Fitting a minibinder to an archaeal VapC9 protein

How can a binder cover greasy side chains that lie among charged ones? This site on the archaeal VapC9 PIN-like domain-containing protein mixes leucine, isoleucine and phenylalanine, which favor burial, with lysine, arginine and aspartate, which need water or a polar partner.

The target sequence: MKTIILDTNFLIYCAKYKIDFFTEIDRICLFPYKIKILDTTIKELEKVKPKELGLIKKLIIRIEIIKAQESYVDTELIRLSKEGYIIATEDNLLKKQLKDGIITVRQMKYLELK

The starting binder, 65 residues long: QELTEEDERFLLNIYLRQYRRYRRRVRRRGRRALAEIRAAWFAFLARNPPRVSDEDLESFLDAVQ

This is the structural model for those sequences.
């Protein structure tokens, strides 16, 4: 069982470009998985207030929210990645700090697991 | 803010794809599981009514039967 954590910029990007990440994750993840979101990611979305916030809230209404141990989202995502979690992110700086288990958007359309 | 018509069509298509995927799995488990999933989808739609054309809504409702 793998846990996939969706980060803030991934959610904004998918909402902006109308990427059905549920379908794409199911296509690329050929193993049992669950999708989750950090409570600090929710707080960051509420603080940033992107144009897509309304759509994001509808997209994630059935996704489990879990409590982060670290107050900074990137620090927590790095910690979770080291524990074997898969991180879905569009942050290039964060991607460089993650070794493997990364889901990214390709060509504004598809997801890729690295 | 209010969702655009494009946003609502996107959400409706996501829900339809999720229902179709789950319906395929549920056929292996039986009709009781399908009825429970369909009930959950209708309850979700009642709480989050889409603002889409009548034709799109009818197509969606037909697909979830």

All structures and binding outcomes here are computed, with nothing measured in a laboratory. Each step alters the incumbent, the best binder so far, and its changes carry forward only if the variant takes over.

The first step puts histidine in place of Leu3 in the opening loop, with tyrosine in place of Phe10 and glutamate in place of Leu11 in helix 1. Together the old residues cover the target's Leu55, Lys58 and Leu59. After these changes, the binder shows a large loss in predicted affinity. No reliable pose emerges, plausibly because glutamate brings charge against the target's leucines.

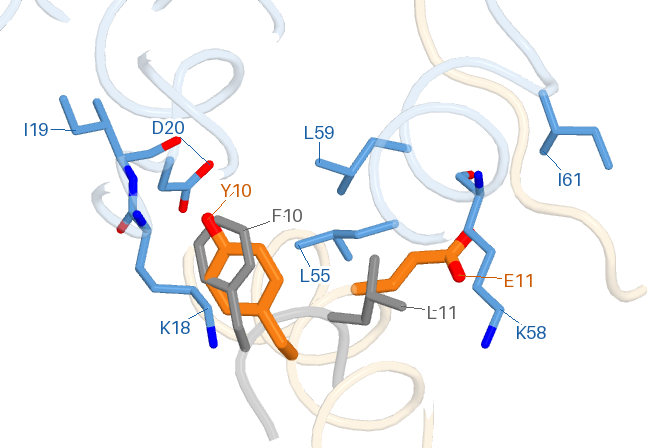
Tyrosine in place of Phe10 and glutamate in place of Leu11, old side chains gray and new orange, with target residues including Leu55 and Leu59 in blue. Each close-up shows one of several predicted models, with close polar atoms joined by dashes; only those that persist from model to model count as bonds in the text.

Next come tyrosine in place of Phe10, which lies against the target's Ile19, Leu55 and Leu59, and aspartate in place of Asn48, a loop residue grazing the target's Lys58 and Ile61. Predicted binding moves downward, and the pose is uncertain. Burying a hydroxyl may be costly, but the new acid could equally be responsible.

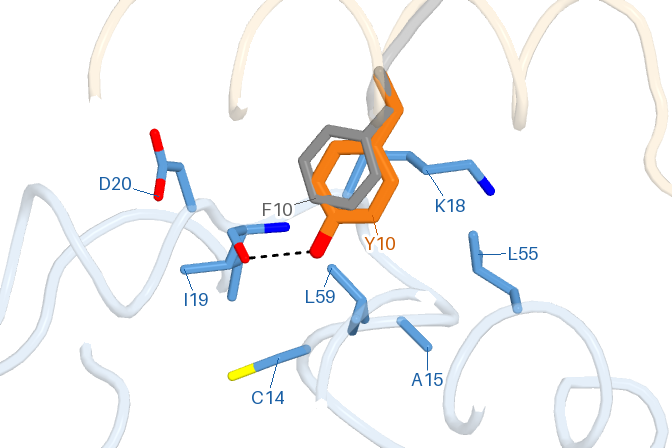
Tyrosine in place of Phe10, beside the target's Ile19, Leu55 and Leu59.

Helix 1 now receives tryptophan in place of Phe10 on that same patch, tyrosine in place of Arg17, which pairs with the target's Asp20, and leucine in place of Gln18, which brushes the target's Phe22. This makes modelled binding little different. Trp10 holds the patch, Leu18 meets the target's Phe22, and Tyr17 hydrogen-bonds to the target's Asp26, perhaps offsetting the lost salt bridge.

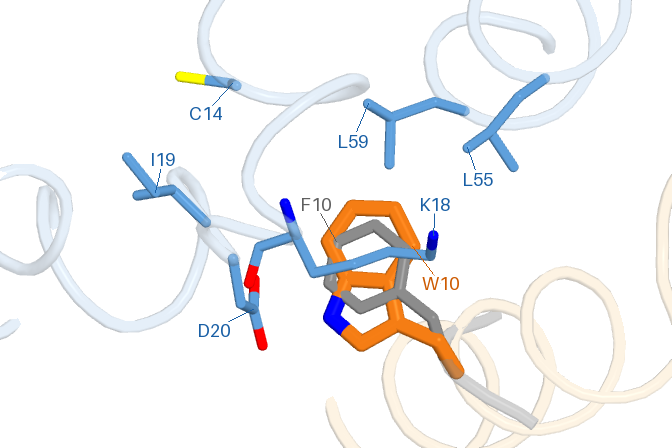
Tryptophan in place of Phe10, near the target's Lys18, Ile19 and Leu55.

Another step tries tyrosine in place of both Ile14, which rests on the target's Asp20 and Phe22, and the peripheral Asn48. The pair is expected to leave the complex about as stable. Tyr14 hydrogen-bonds to the backbone of the target's Leu59, while binder Phe44 loses its packing, so gains and losses may cancel.

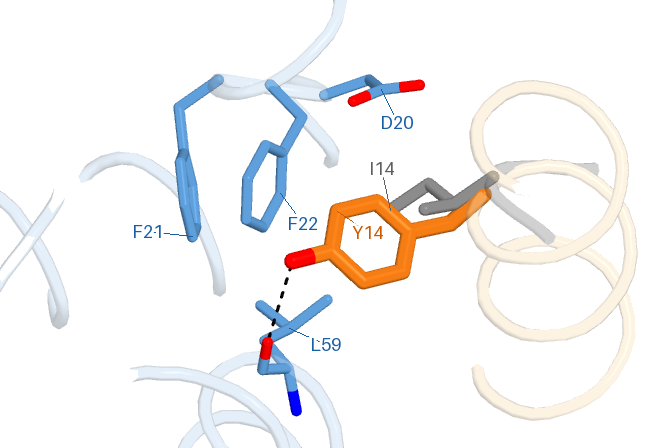
Tyrosine in place of Ile14, with the target's Asp20, Phe22 and Leu59.

Methionine in place of Phe10 and asparagine in place of Leu11, both over the target's leucines, accompany arginine in place of Phe44, which reaches from helix 2 to the target's Ile61 and Arg62. The prediction is a much worse binder, with no dependable pose. Lost hydrophobic surface and repulsion between arginines are both plausible causes.

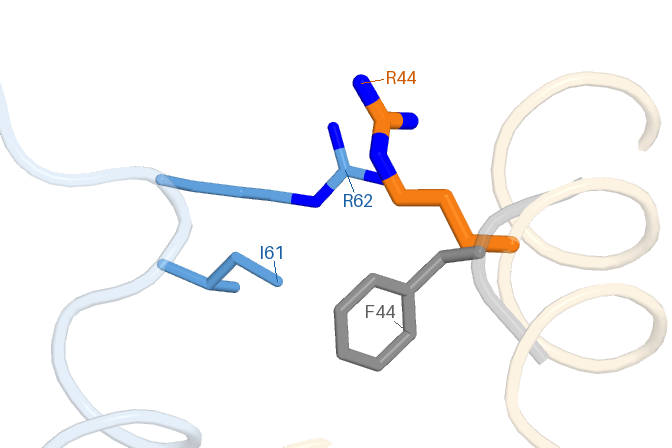
Arginine in place of Phe44, overlaid on the earlier pose beside the target's Ile61 and Arg62.

Serine in place of Phe10 and lysine in place of Leu11 alter only the pair covering the target's Leu55 and Leu59. After this, predicted affinity falls steeply, and the binder cannot be placed with confidence. A small polar residue and a charged one presumably make a poor cover for leucines.

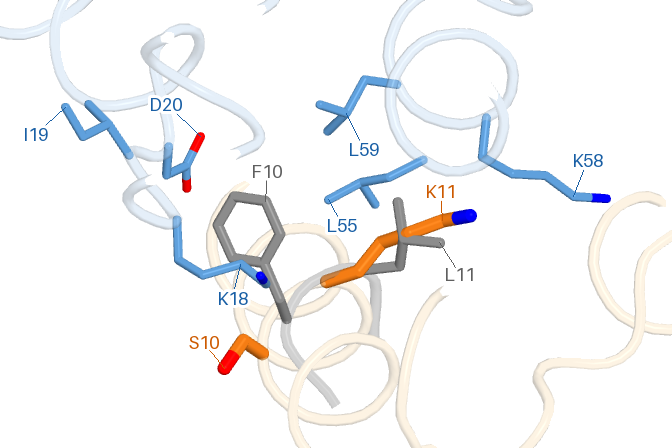
Serine in place of Phe10 and lysine in place of Leu11, overlaid on the earlier pose near the target's Leu55 and Leu59.

The next step combines serine in place of Asp7, salt-bridged to the target's Lys18, lysine in place of Ile14, against the target's Asp20 and Phe22, and tryptophan in place of Arg47, which has no steady partner. Computed binding heads sharply downward. No pose is trustworthy, but removing a charge pair and setting lysine beside a hydrophobic ring could both hurt.

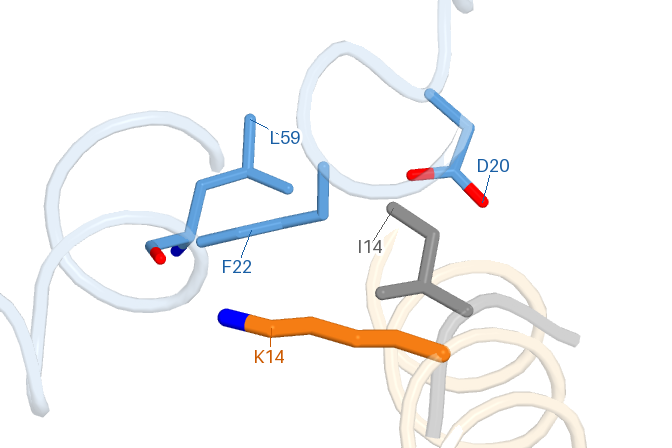
Lysine in place of Ile14, overlaid on the earlier pose with the target's Asp20, Phe22 and Leu59.

Histidine in place of Arg17, the partner of the target's Asp20, comes with alanine in place of Arg25, which just reaches the target's Asp26. These make essentially no difference to predicted binding. His17 hydrogen-bonds to the target's Thr23, suggesting that the salt bridge is replaceable here.

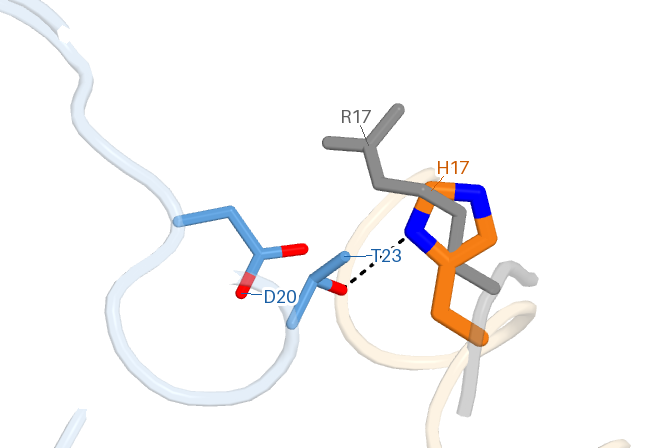
Histidine in place of Arg17, with the target's Asp20 and Thr23.

The starting design now receives asparagine in place of Gln1, which lacks a steady contact, and tryptophan in place of Phe10 on the hydrophobic patch. This is expected to strengthen the complex, and the variant becomes the incumbent. Asn1 hydrogen-bonds to the backbone of the target's Lys51, while Trp10 covers the target's Lys18, Ile19, Leu55 and Leu59. The broader ring may help, though it brought no net gain with different companions earlier.

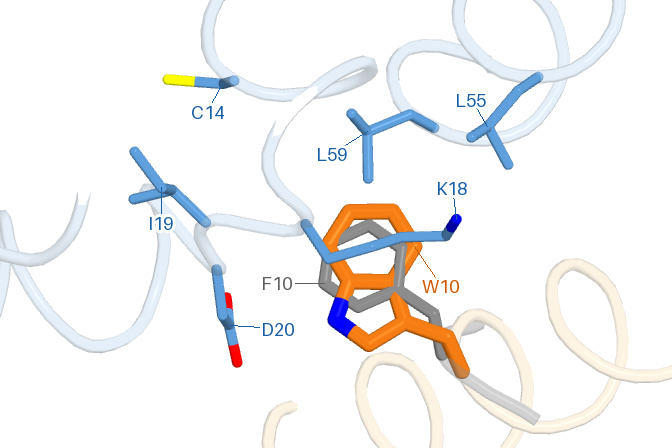
Tryptophan in place of Phe10, among the target's Lys18, Ile19, Leu55 and Leu59.

Glutamine in place of Trp10 on that patch joins tyrosine in place of Gln18, against the target's Phe22, and isoleucine in place of Asn48, near the target's Ile61. This is predicted to be a far poorer binder, and its pose is unresolved. Losing the aromatic ring at position 10 is a likely contributor.

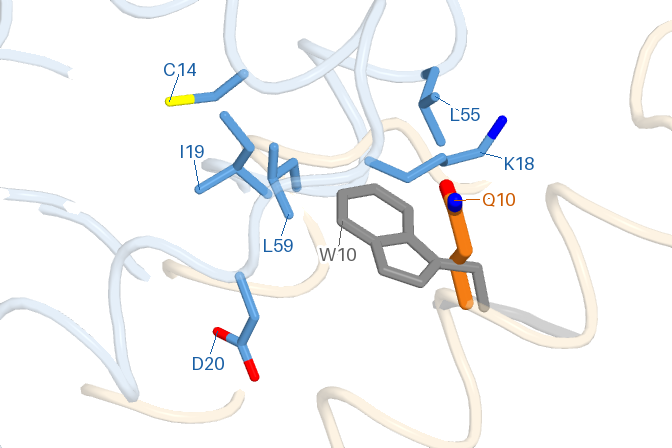
Glutamine in place of Trp10, overlaid on the earlier pose by the target's Ile19, Leu55 and Leu59.

Next are glutamate in place of Tyr22, which has no steady contact, tyrosine in place of Trp41 and methionine in place of Phe44. The latter two lean from helix 2 onto the target's Arg62. After these changes, the binder shows a large gain in predicted affinity and becomes the incumbent. That arginine now has a salt bridge from Glu22, a hydrogen bond from Tyr41 and packing from Met44. Satisfying its charged tip while covering its chain probably helps, though no single change can take the credit.

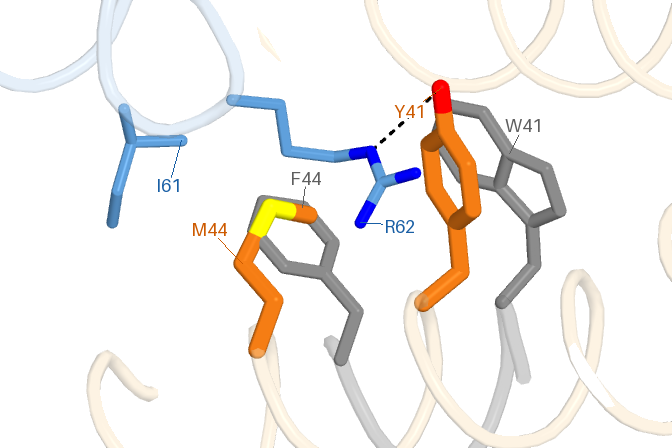
Methionine in place of Phe44 and tyrosine in place of Trp41, beside the target's Ile61 and Arg62.

Helix 1 then takes tryptophan in place of Glu8, salt-bridged to the target's Lys58, and valine in place of Ile14, which touches the target's Asp20, Phe22 and Leu59. Predicted binding moves upward, giving a new incumbent. Trp8 lies against that lysine, and Val14 keeps the first two of isoleucine's contacts. A ring may suit lysine's long hydrocarbon chain, or valine may let the helix settle better.

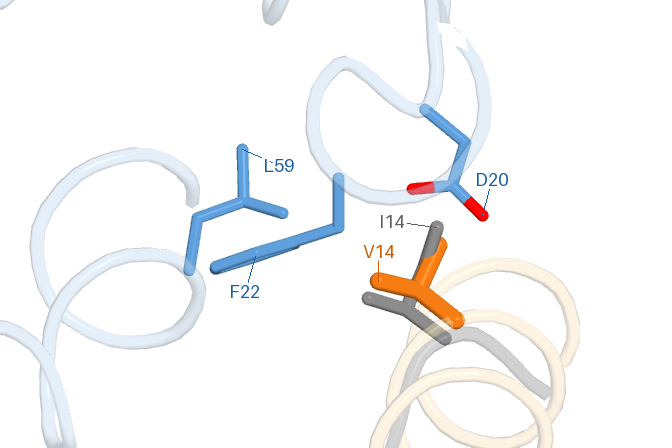
Valine in place of Ile14, near the target's Asp20, Phe22 and Leu59.

Glutamate goes in place of both Asn48, now hydrogen-bonded to the target's Lys58, and Asp54, which has no steady contact from helix 3. This makes modelled binding much weaker. Neither glutamate engages the target, and the target's Arg62 loses its salt bridge and tyrosine packing, suggesting a disturbance beyond the loop.

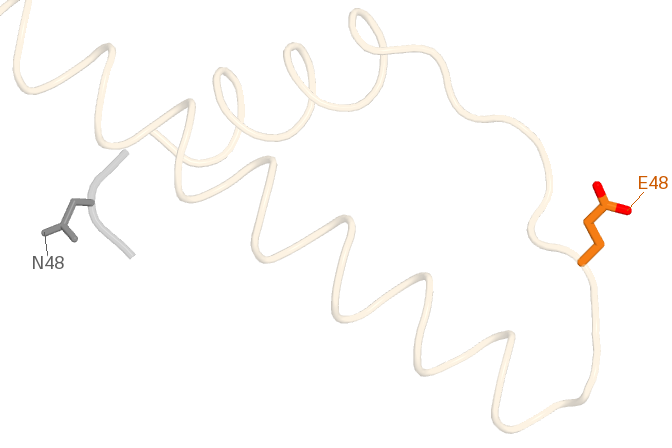
Glutamate in place of Asn48, with the old binder overlaid on the new pose and no target residue close enough to draw.

Leucine in place of Tyr15 and serine in place of Asn48 replace two hydrogen-bond partners of the target's Lys58. Lysine in place of Arg25 alters a link to the target's Asp26 and Tyr33. The set is expected to weaken the complex greatly. Leu15 and Ser48 lose steady contact and Lys25 only skims that aspartate, so the shorter side chains may lack the reach.

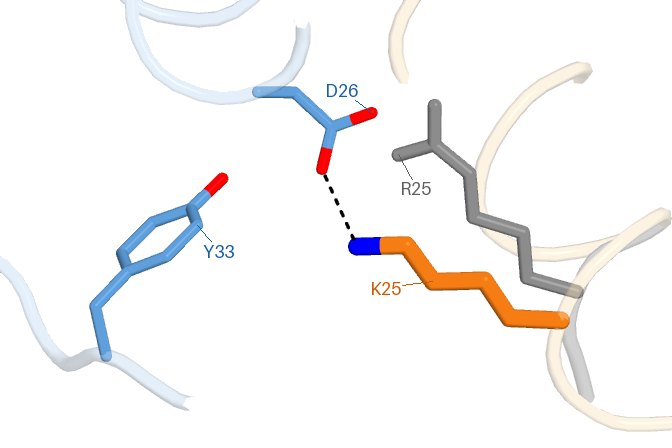
Lysine in place of Arg25, with the old binder overlaid on the new pose near the target's Asp26 and Tyr33.

Isoleucine in place of Val14 and histidine in place of Gln18, both against the target's Phe22, accompany tryptophan in place of Tyr41, against the target's Arg62. The prediction is a much worse binder. All three keep their partners, and modest packing losses at binder Trp10 and Asn48 do not readily explain the drop.

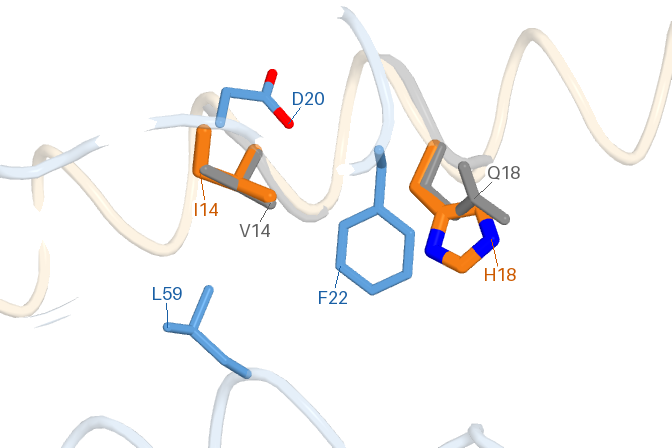
Isoleucine in place of Val14 and histidine in place of Gln18, with the target's Asp20, Phe22 and Leu59.

Glutamate in place of Asp7, the partner of the target's Lys18, comes with leucine in place of Ala40, which grazes the target's Arg62. After both changes, computed affinity drops far below the incumbent's. Glu7 touches the target's Leu55 but makes no salt bridge, Leu40 finds no partner, and binder Glu22 loses its salt bridge too. Keeping a charge apparently need not preserve its geometry.

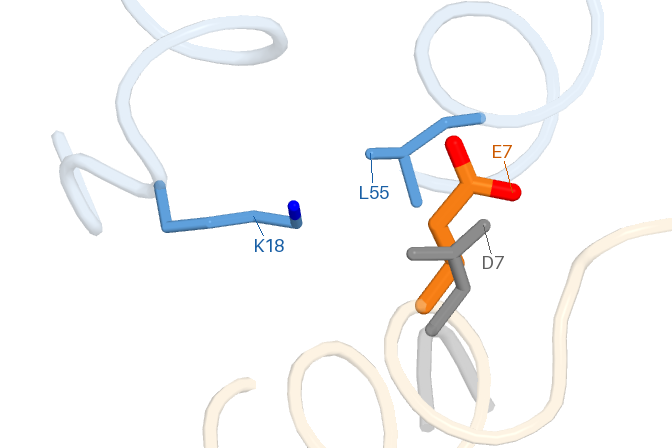
Glutamate in place of Asp7, beside the target's Lys18 and Leu55.

Isoleucine in place of Val14 and glutamine in place of Arg17, both contacting the target's Asp20, join lysine in place of Arg21, which spans the target's Phe22, Thr23 and Asp26. Predicted binding moves downward. Ile14 adds contact with the target's Leu59, Gln17 disengages, and Lys21 takes the target's Asp26 and Tyr33 from binder Arg25. The new polar links may merely replace old ones, leaving the lost salt bridge uncompensated.

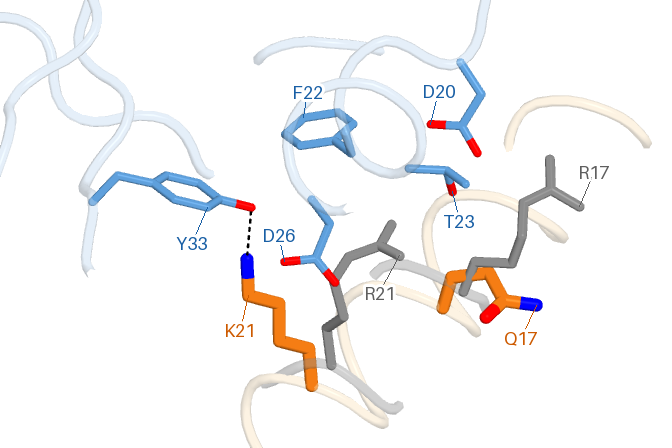
Lysine in place of Arg21 and glutamine in place of Arg17, near the target's Asp20, Asp26 and Tyr33.

The best design carries Asn1, Trp8, Trp10, Val14, Glu22, Tyr41 and Met44. Its interface is confidently modelled, and it is predicted to bind far better than the start.

Its sequence: NELTEEDWRWLLNVYLRQYRRERRRVRRRGRRALAEIRAAYFAMLARNPPRVSDEDLESFLDAVQ

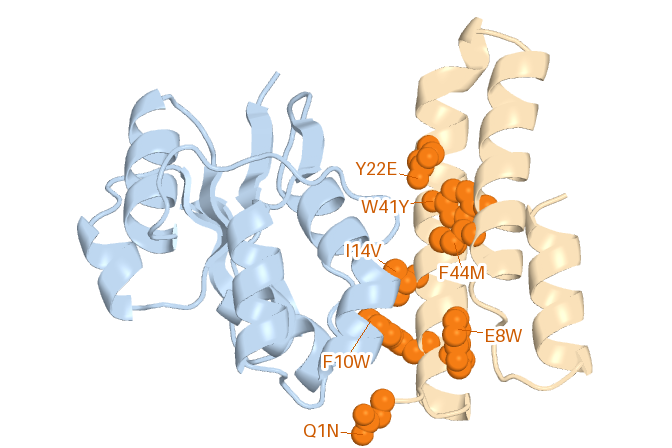
The final complex, target pale blue and binder pale orange, with side chains that differ from the start as orange spheres.

The predictions favor a hydrophobic center on helix 1, with Trp10 and Leu11 over the target's Leu55 and Leu59, and compact Val14 beside the target's Phe22. Around it, they favor giving the target's long basic side chains both packing and polar partners. Binder Trp8, Tyr15 and Asn48 serve the target's Lys58, while binder Glu22, Tyr41 and Met44 serve its Arg62. A short acid at position 7 meets the target's Lys18, and arginines at 17, 21 and 25 line its Asp20, Thr23 and Asp26, although 17 and 25 tolerate replacement in the starting design.

Because the changes come in groups, advice on single positions remains an inference. The predictions disfavor small polar or charged residues in the hydrophobic center and acids at position 48. They also argue against assuming that similar side chains, such as aspartate and glutamate or valine and isoleucine, are interchangeable at this interface.